# Side-chain substitutions in a minibinder for an AbrB/MazE/SpoVT family protein

The target is an AbrB/MazE/SpoVT family DNA-binding domain-containing protein from Chloroflexota.

Target sequence: MERAHQTISGDGLQIPLPLMQRYGLQPGAQVVLELGVEGIRVLPALAHRAKIESRALRHLLRHLGDAVTIEARQREDAWRVTVFASDSLRPIGELIYDLAGDFLEKPSTPLETMRRRAVEVMGDQ

Starting binder sequence: SDEDIRVPFQLVINNIVLAMRRHGLDTKGAASEDIFHDNEELKILAEIADITEEIERMGEIHEKYKKGEYTDEDLEEAERLAQRIIFKLNQ

This is the structural model for those sequences.
Amino acid sequence: MERAHQTISGDGLQIPLPLMQRYGLQPGAQVVLELGVEGIRVLPALAHRAKIESRALRHLLRHLGDAVTIEARQREDAWRVTVFASDSLRPIGELIYDLAGDFLEKPSTPLETMRRRAVEVMGDQ
Amino acid sequence: SDEDIRVPFQLVINNIVLAMRRHGLDTKGAASEDIFHDNEELKILAEIADITEEIERMGEIHEKYKKGEYTDEDLEEAERLAQRIIFKLNQ
């Protein structure tokens, strides 16, 4: 673990660019700030997406099996995880997570609907 | 649990399929844990993204998983490998 001492100024916290680049953070890159009582975490957007992907894949593995792929995209107020059967480009549903990464059941496609659609997609191949 | 170690594999497989599509590679059969053990398109992708060693090590851990021989250290390594693979695939 690296440690550095910095002083907060009127422009806020400045992290040297070479240190940021070592962790995949460069000018123009998007980040997620996780603000908590114990501090602030700065995450590359890819690391946050991978966390959402992991949660979605765990849910799908438990309930549909391993013959799915997903594509996670962040919207203004939520993560939309589109679910595909196998390597198909035909979606079978969506899993919705809030920006904190918690599952939102109501806007999500029910598992039974996705299961039925997966059978239809696999049968058409 | 078995779910804990399968998630890193599935995360990597998912990102491999997406990366194969971006590179115009054939994704037939790629959405399978078998991909780690004999897939020519993955070998091509691995050279492009410089992840050959990471993929080989994931395959070794996957073999231990199939034999019921994996450890907590193997799970932690699989999680680190998955993060590295995903990072490199998205360069």

All structures and binding effects here are computed, and none has been tested by experiment.

1. Compared with the starting design, our first incumbent, is a binder with V17L and R21Y predicted to bind better? No, predicted binding declines sharply. In the binder's first helix, Leu17 rests against target Thr69 as valine did. Tyr21 keeps the contact with target Leu89 but loses arginine's hydrogen bond to the backbone of target Asp87. That loss is a plausible cause, although the larger leucine may share the blame.

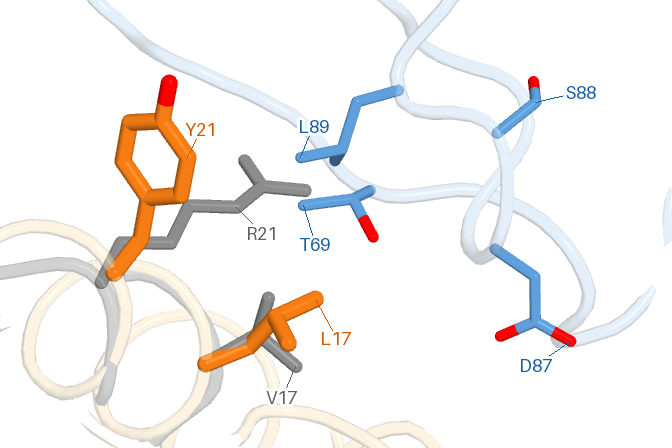
R21Y and V17L near target Thr69, Asp87, Ser88 and Leu89, with old side chains in gray, new ones in orange and target residues in blue. The close-ups each come from a single predicted structure, whose polar contacts are dashed; the text follows the consensus of the predictions, so the two can differ.

2. What is the modeled binding outcome of E3A with L11P? A large reduction. In the incumbent's first helix, Glu3 forms a salt bridge with target Arg62, and Leu11 lies against target Glu53 and Leu57. The candidate cannot be placed reliably on the target. Alanine has no charge to offer and proline tends to break a helix, so either substitution could be responsible.

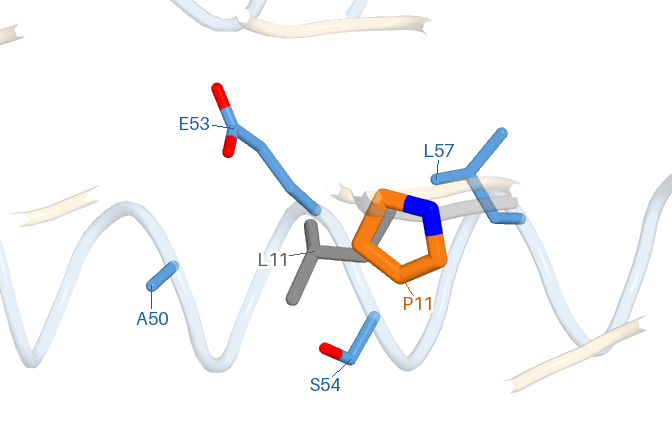
L11P beside target Ala50, Glu53, Ser54 and Leu57.

3. If the binder carried N14L and T27R, would its predicted binding get stronger? No, it would weaken greatly. Binder Asn14, in the first helix, sits against target Ile70 and hydrogen-bonds to its backbone, while Thr27, in a binder loop, only grazes target Asp87. No dependable complex emerges for the candidate. A leucine side chain cannot hydrogen-bond, so it may leave a polar backbone group without a partner.

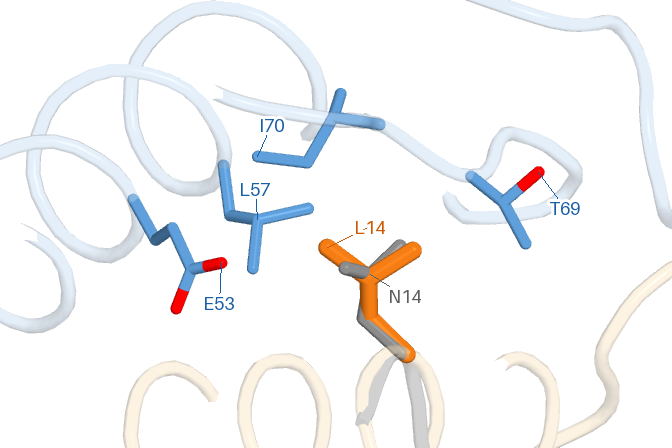
N14L, with the candidate superimposed on the incumbent's pose, near target Glu53, Leu57, Thr69 and Ile70.

4. What do Q10S, L11A, R21Y and T27E do to the modeled interaction? They loosen it severely, leaving the binder's position uncertain. Binder Gln10 had only brushed target Leu57 and Asp66, but Ala11 gives up most of a side chain that covered Leu57. Tyr21 removes the arginine that bonded to target Asp87, and Glu27 could be repelled by that same aspartate. These possible costs cannot be separated.

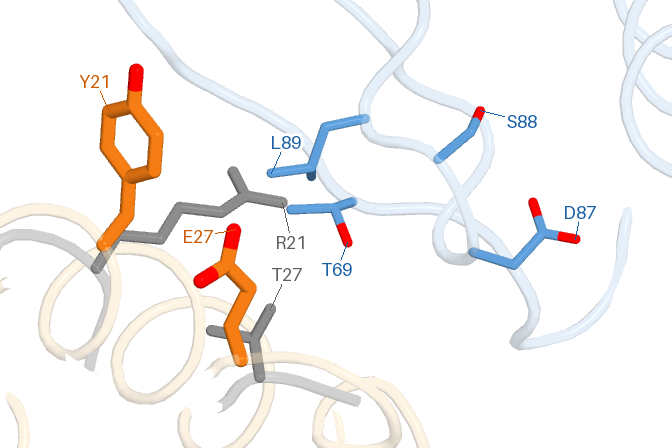
R21Y and T27E near target Thr69, Asp87, Ser88 and Leu89.

5. Do Q10N, L11A, R21Q and E33Q improve complementarity with the target? No, predicted binding worsens greatly, and no clear bound arrangement is found. Binder Glu33, in a loop, lies close to the similarly charged target Asp66, so neutralizing it could relieve repulsion. Any such benefit is outweighed, perhaps because the binder again loses the bulk of Leu11 and the reach of Arg21.

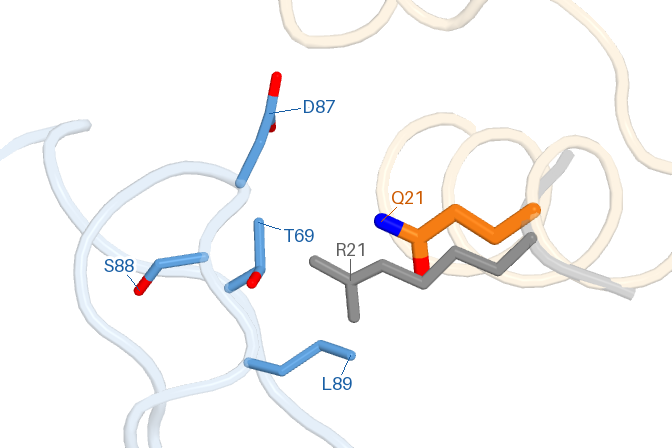
R21Q alongside target Thr69, Asp87, Ser88 and Leu89.

6. Against the incumbent, does the version with V7I and L18F have better predicted binding? No, it declines. In the binder's first helix, Ile7 keeps valine's contacts with target Ser54 and Arg58. Binder Leu18 hardly reached target Ile70, whereas Phe18 meets Ile70, Glu71 and Phe84. However, hydrogen bonds disappear from binder Asn15 to target Glu53 and from binder Arg21 to target Asp87. The added bulk may gain packing at the expense of polar alignment.

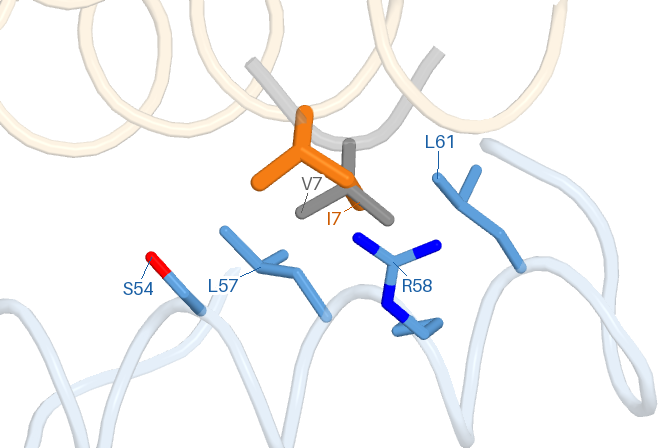
V7I among target Ser54, Leu57, Arg58 and Leu61.

7. What binding outcome is computed for E3K with E33P? A reduction. Neither new residue holds a contact with the target. Pro33 removes the negative charge near target Asp66, but Lys3 forfeits the salt bridge to target Arg62. The bridges from binder Asp4 to target Arg58 and from binder Arg6 to target Asp66 also go. New hydrogen bonds from binder Asp2 and Gln10 apparently do not make up for the disrupted charge pairing.

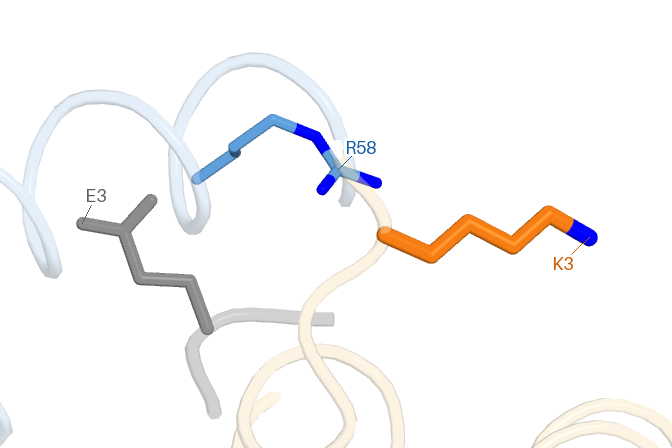
E3K near target Arg58, with the incumbent superimposed on the candidate's pose.

8. With D4N, N14G, L18R and N90L, would the binder be expected to hold on more strongly? No, its predicted hold would be far weaker, with no trustworthy pose. The substitutions remove the charge that paired binder Asp4 with target Arg58, along with the amides that bonded binder Asn14 to target Ile70 and binder Asn90 to target Arg49. Glycine may also destabilize the first helix, while Arg18 brings a charge near the nonpolar target Ile70.

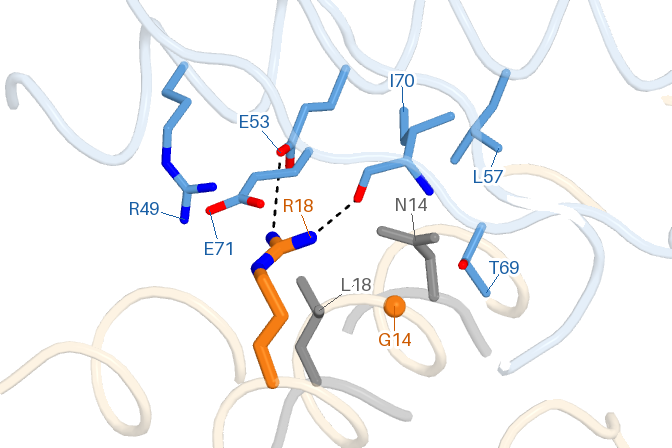
L18R and N14G with target Arg49, Glu53, Leu57, Thr69, Ile70 and Glu71.

9. How do L11Q and N90L affect the predicted interaction? They loosen it. Binder Gln11 still lies against target Leu57 and adds a hydrogen bond to the backbone of Ala50, but leucine's packing with target Glu53 is gone. In the binder's fourth helix, Leu90 stays on target Leu46 without asparagine's bond to Arg49, and binder Ile86 comes away from Leu46. Each position seems to suit its original polarity, though neither is tested alone.

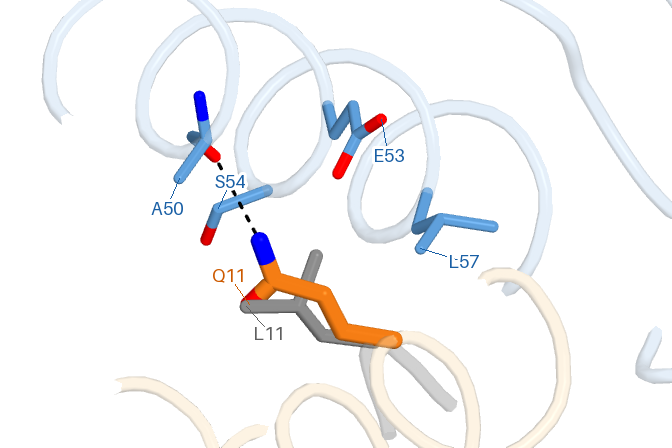
L11Q beside target Ala50, Glu53, Ser54 and Leu57.

10. Do V7N, V17H, F87Y and N90Q make a better match to the target? No, computed binding is much worse, and the model cannot settle on a placement. Binder Val7 had nestled against target Ser54 and Arg58, and binder Val17 against target Thr69, so polar replacements may fit poorly. The fourth-helix substitutions also enlarge side chains beside target Leu46, which could crowd it.

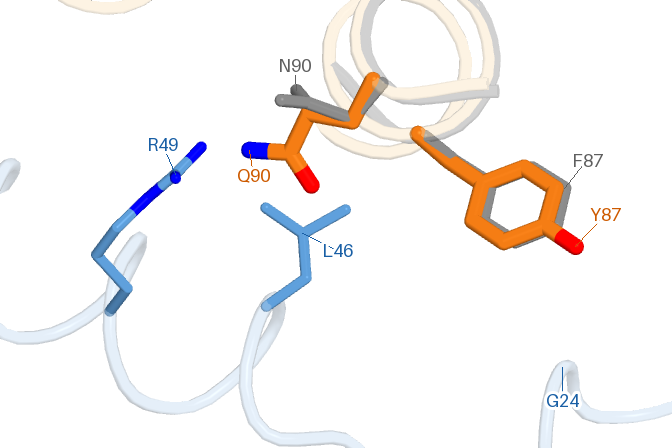
N90Q and F87Y near target Gly24, Leu46 and Arg49, with the candidate superimposed on the incumbent's pose.

11. Is the candidate with R6K, N15D, V17L and A31S predicted to bind better than the incumbent? No, predicted binding falls steeply, and its contacts cannot be read reliably. Binder Asn15 had hydrogen-bonded to target Glu53, whereas a charged aspartate cannot donate that bond and would tend to repel glutamate. This is a reasonable suspect, but the other substitutions also alter residues that met target Leu61, Asp66, Thr69 and Ser86.

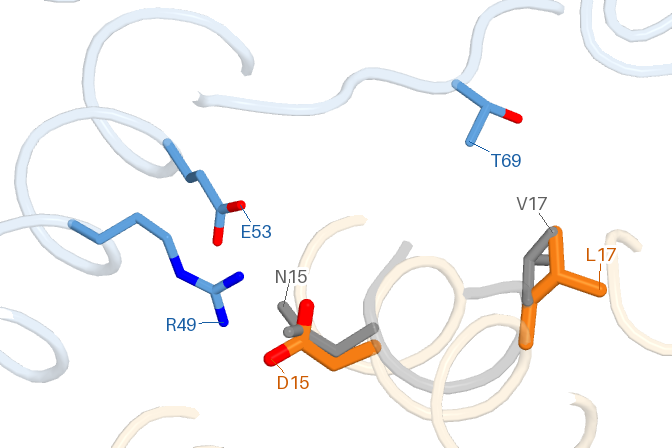
N15D and V17L near target Arg49, Glu53 and Thr69.

12. What is the expected effect on binding of E3W, D4Y, R6L and L18R? A large reduction, with no convincing complex. The incumbent's Glu3, Asp4 and Arg6 pair with target Arg62, Arg58 and Asp66, respectively. Bulky neutral side chains cannot make those salt bridges, which suggests that this patch needs matching charge more than added surface. Arg18 may carry a cost of its own.

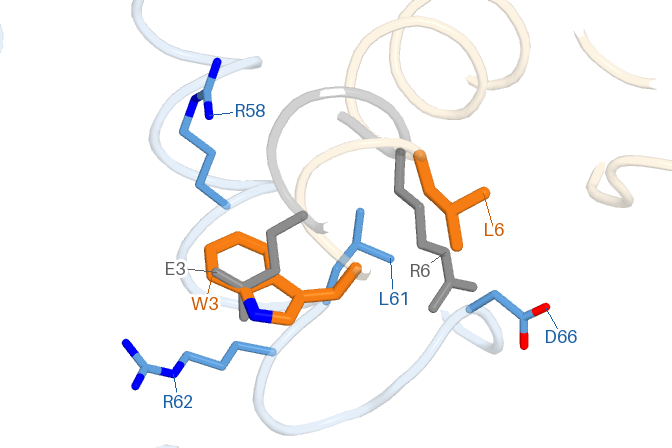
E3W and R6L beside target Arg58, Leu61, Arg62 and Asp66.

13. If the binder had Q10N and L11Y, would modeled binding strengthen? No, it would weaken drastically, and the bound orientation becomes unclear. Binder Gln10 made only glancing contact, so Tyr11 is the likelier cause. Its rigid ring may not fit where leucine sat against target Glu53 and Leu57.

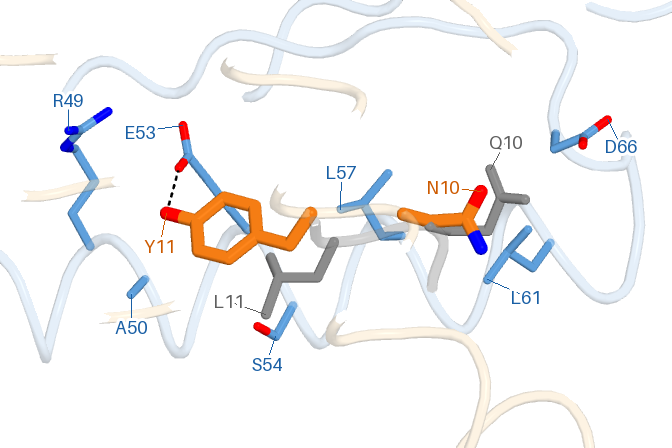
L11Y and Q10N with target residues including Glu53, Leu57, Leu61 and Asp66.

14. What happens to the computed interaction with D4V, L11Y, F87Y and N90H? It becomes far looser, and again the binder has no well-defined position. Val4 cannot replace aspartate's salt bridge to target Arg58, and the fourth-helix substitutions may disturb contacts with target Leu46 and Arg49. Tyr11 recurs with different companions, which adds to the suspicion against it without isolating its effect.

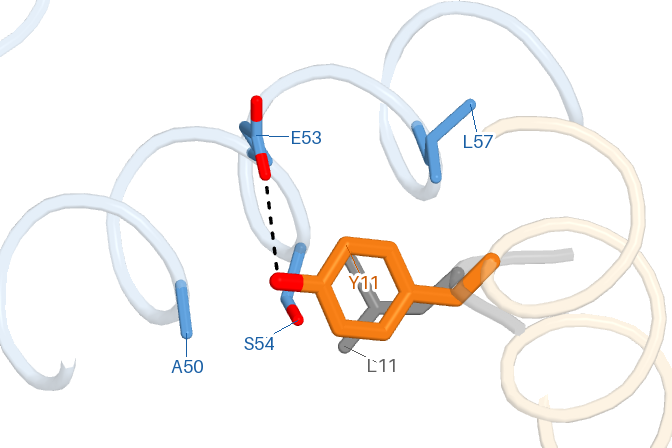
L11Y among target Ala50, Glu53, Ser54 and Leu57.

15. Do E3K and G29E improve complementarity at the interface? No, predicted binding worsens sharply. Binder Lys3 loses glutamate's hold on target Arg62, and loop residue Glu29 makes no lasting contact where glycine had skimmed target Asp87. The salt bridges of binder Asp4 and Arg6 vanish, as in the earlier E3K candidate, and so does the bond from binder Arg21 to target Asp87. Both substitutions bring like charges together, so repulsion is a plausible explanation.

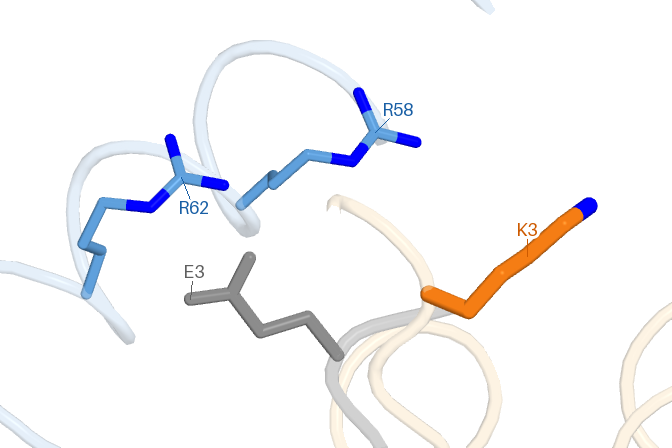
E3K beside target Arg58 and Arg62.

16. Relative to the incumbent, has the version with D4E and N15Q gained in predicted binding? No, it has lost a great deal. Each side chain grows by one carbon, and binder Glu4 still pairs with target Arg58 while binder Gln15 still bonds to target Glu53. Some packing is added, but binder Glu3 loses its salt bridge to target Arg62. Length may matter here, though the contacts do not explain so large a drop.

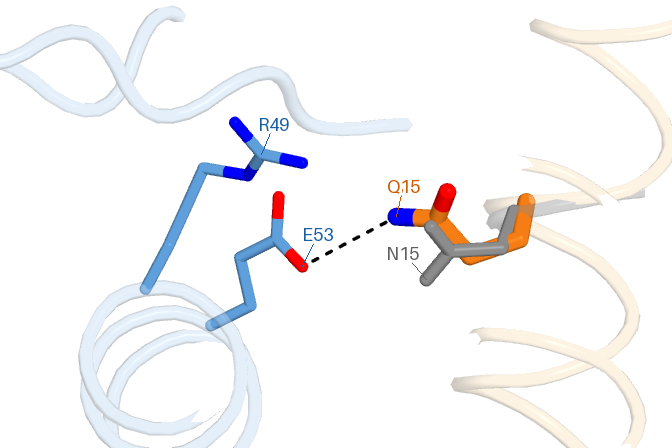
N15Q near target Arg49 and Glu53.

17. What binding outcome is predicted for E33D with F87R? A reduction, so the starting design remains the incumbent. Binder Asp33 still holds a negative charge near target Asp66. Binder Phe87 had rested on target Gly24 and Leu46, whereas Arg87 scarcely reaches Leu46. Losing that nonpolar contact may outweigh a new hydrogen bond from binder Arg21 to the backbone of target Ser88.

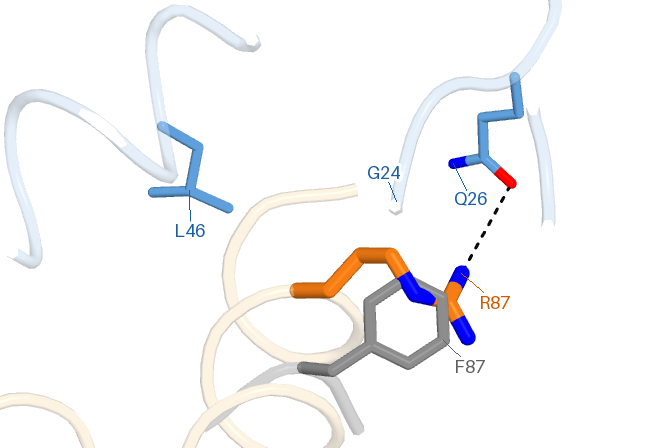
F87R near target Gly24, Gln26 and Leu46.

18. If the binder carried Q10R and D34E, would its predicted binding get stronger? Yes, it would. Where binder Gln10 made only light contact, Arg10 lies along target Leu57, Leu61 and Asp66 and hydrogen-bonds to the backbone of Asp66 and Val68. Arginine's long stem suits the leucines, and its tip can donate to backbone oxygens. Binder loop position 34 has no stable contact before or after, so Arg10 is the likelier contributor, although it is not tested alone. Both substitutions pass into the new incumbent.

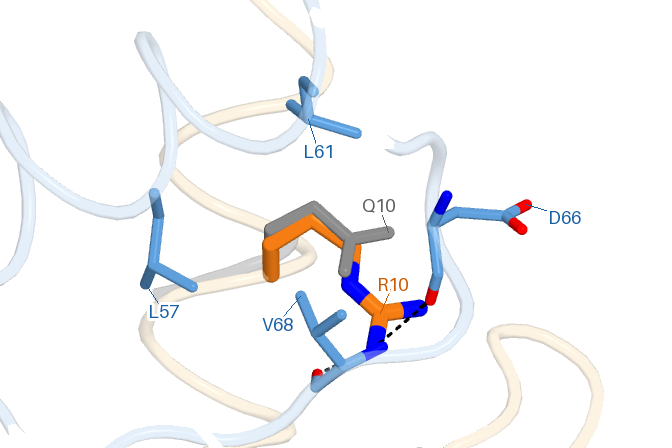
Q10R with target Leu57, Leu61, Asp66 and Val68.

19. What do P8V, T27P, E56K and I86V do to the new incumbent's modeled interaction? They tighten it, and all are kept. Binder positions 8 and 56, in the first and third helices, still make no regular target contact. Pro27 grazes target Asp87 as threonine did, and Val86 retains isoleucine's contact with target Leu46. The backbone hydrogen bond to target Asp87 shifts from binder Lys28 to Gly29, while packing with target Leu61 by binder Arg10, and with target Ser86 by binder Ala31, is lost. These contacts do not explain the gain. Removing a proline from a helix and adding one to a loop may steady the binder's shape.

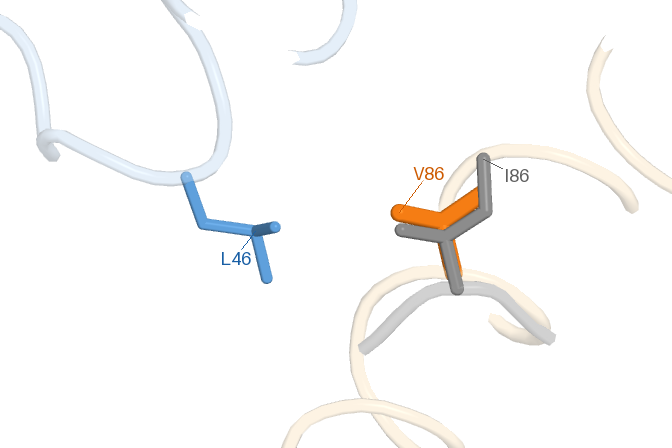
I86V beside target Leu46.

The best design carries P8V, Q10R, T27P, D34E, E56K and I86V. Its interface is modeled with confidence, and it is predicted to bind far better than the starting design.

Final binder sequence: SDEDIRVVFRLVINNIVLAMRRHGLDPKGAASEEIFHDNEELKILAEIADITEEIKRMGEIHEKYKKGEYTDEDLEEAERLAQRIVFKLNQ

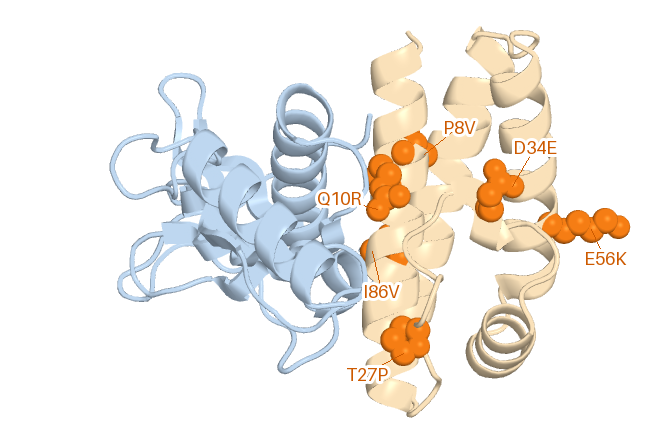
The whole final complex, with the target in pale blue, the binder in pale orange and side chains that differ from the start as orange spheres.

For this target, the predictions favor a binder whose first helix carries most of the interface. That helix begins with matched charges: binder Glu3 and Asp4 face the patch formed by target Arg58 and Arg62, and binder Arg6 pairs with target Asp66. Modest nonpolar side chains supply packing, with binder Val7 on target Ser54 and Arg58, Leu11 on target Glu53 and Leu57, and Val17 on target Thr69.

The predictions also favor hydrogen-bonding side chains that reach the target's backbone: binder Arg10 to target Asp66 and Val68, Asn14 to target Ile70, and Arg21 to target Asp87 and Ser88. The short amide of binder Asn15 engages target Arg49 and Glu53, and the binder's loop offers the backbone of Gly29 to target Asp87. In the binder's fourth helix, Val86 and Asn90 cover target Leu46, with Asn90 also bonding to target Arg49.

Because every candidate combines substitutions, advice on single positions is an inference. The predictions argue against lysine at binder position 3, acidic residues at 15 or 29, replacing Leu11, and giving up the hydrogen bonds of Asn14, Arg21 or Asn90. They favor adding contacts while keeping the existing polar pairings, and possibly steadying the helix and loop that present them.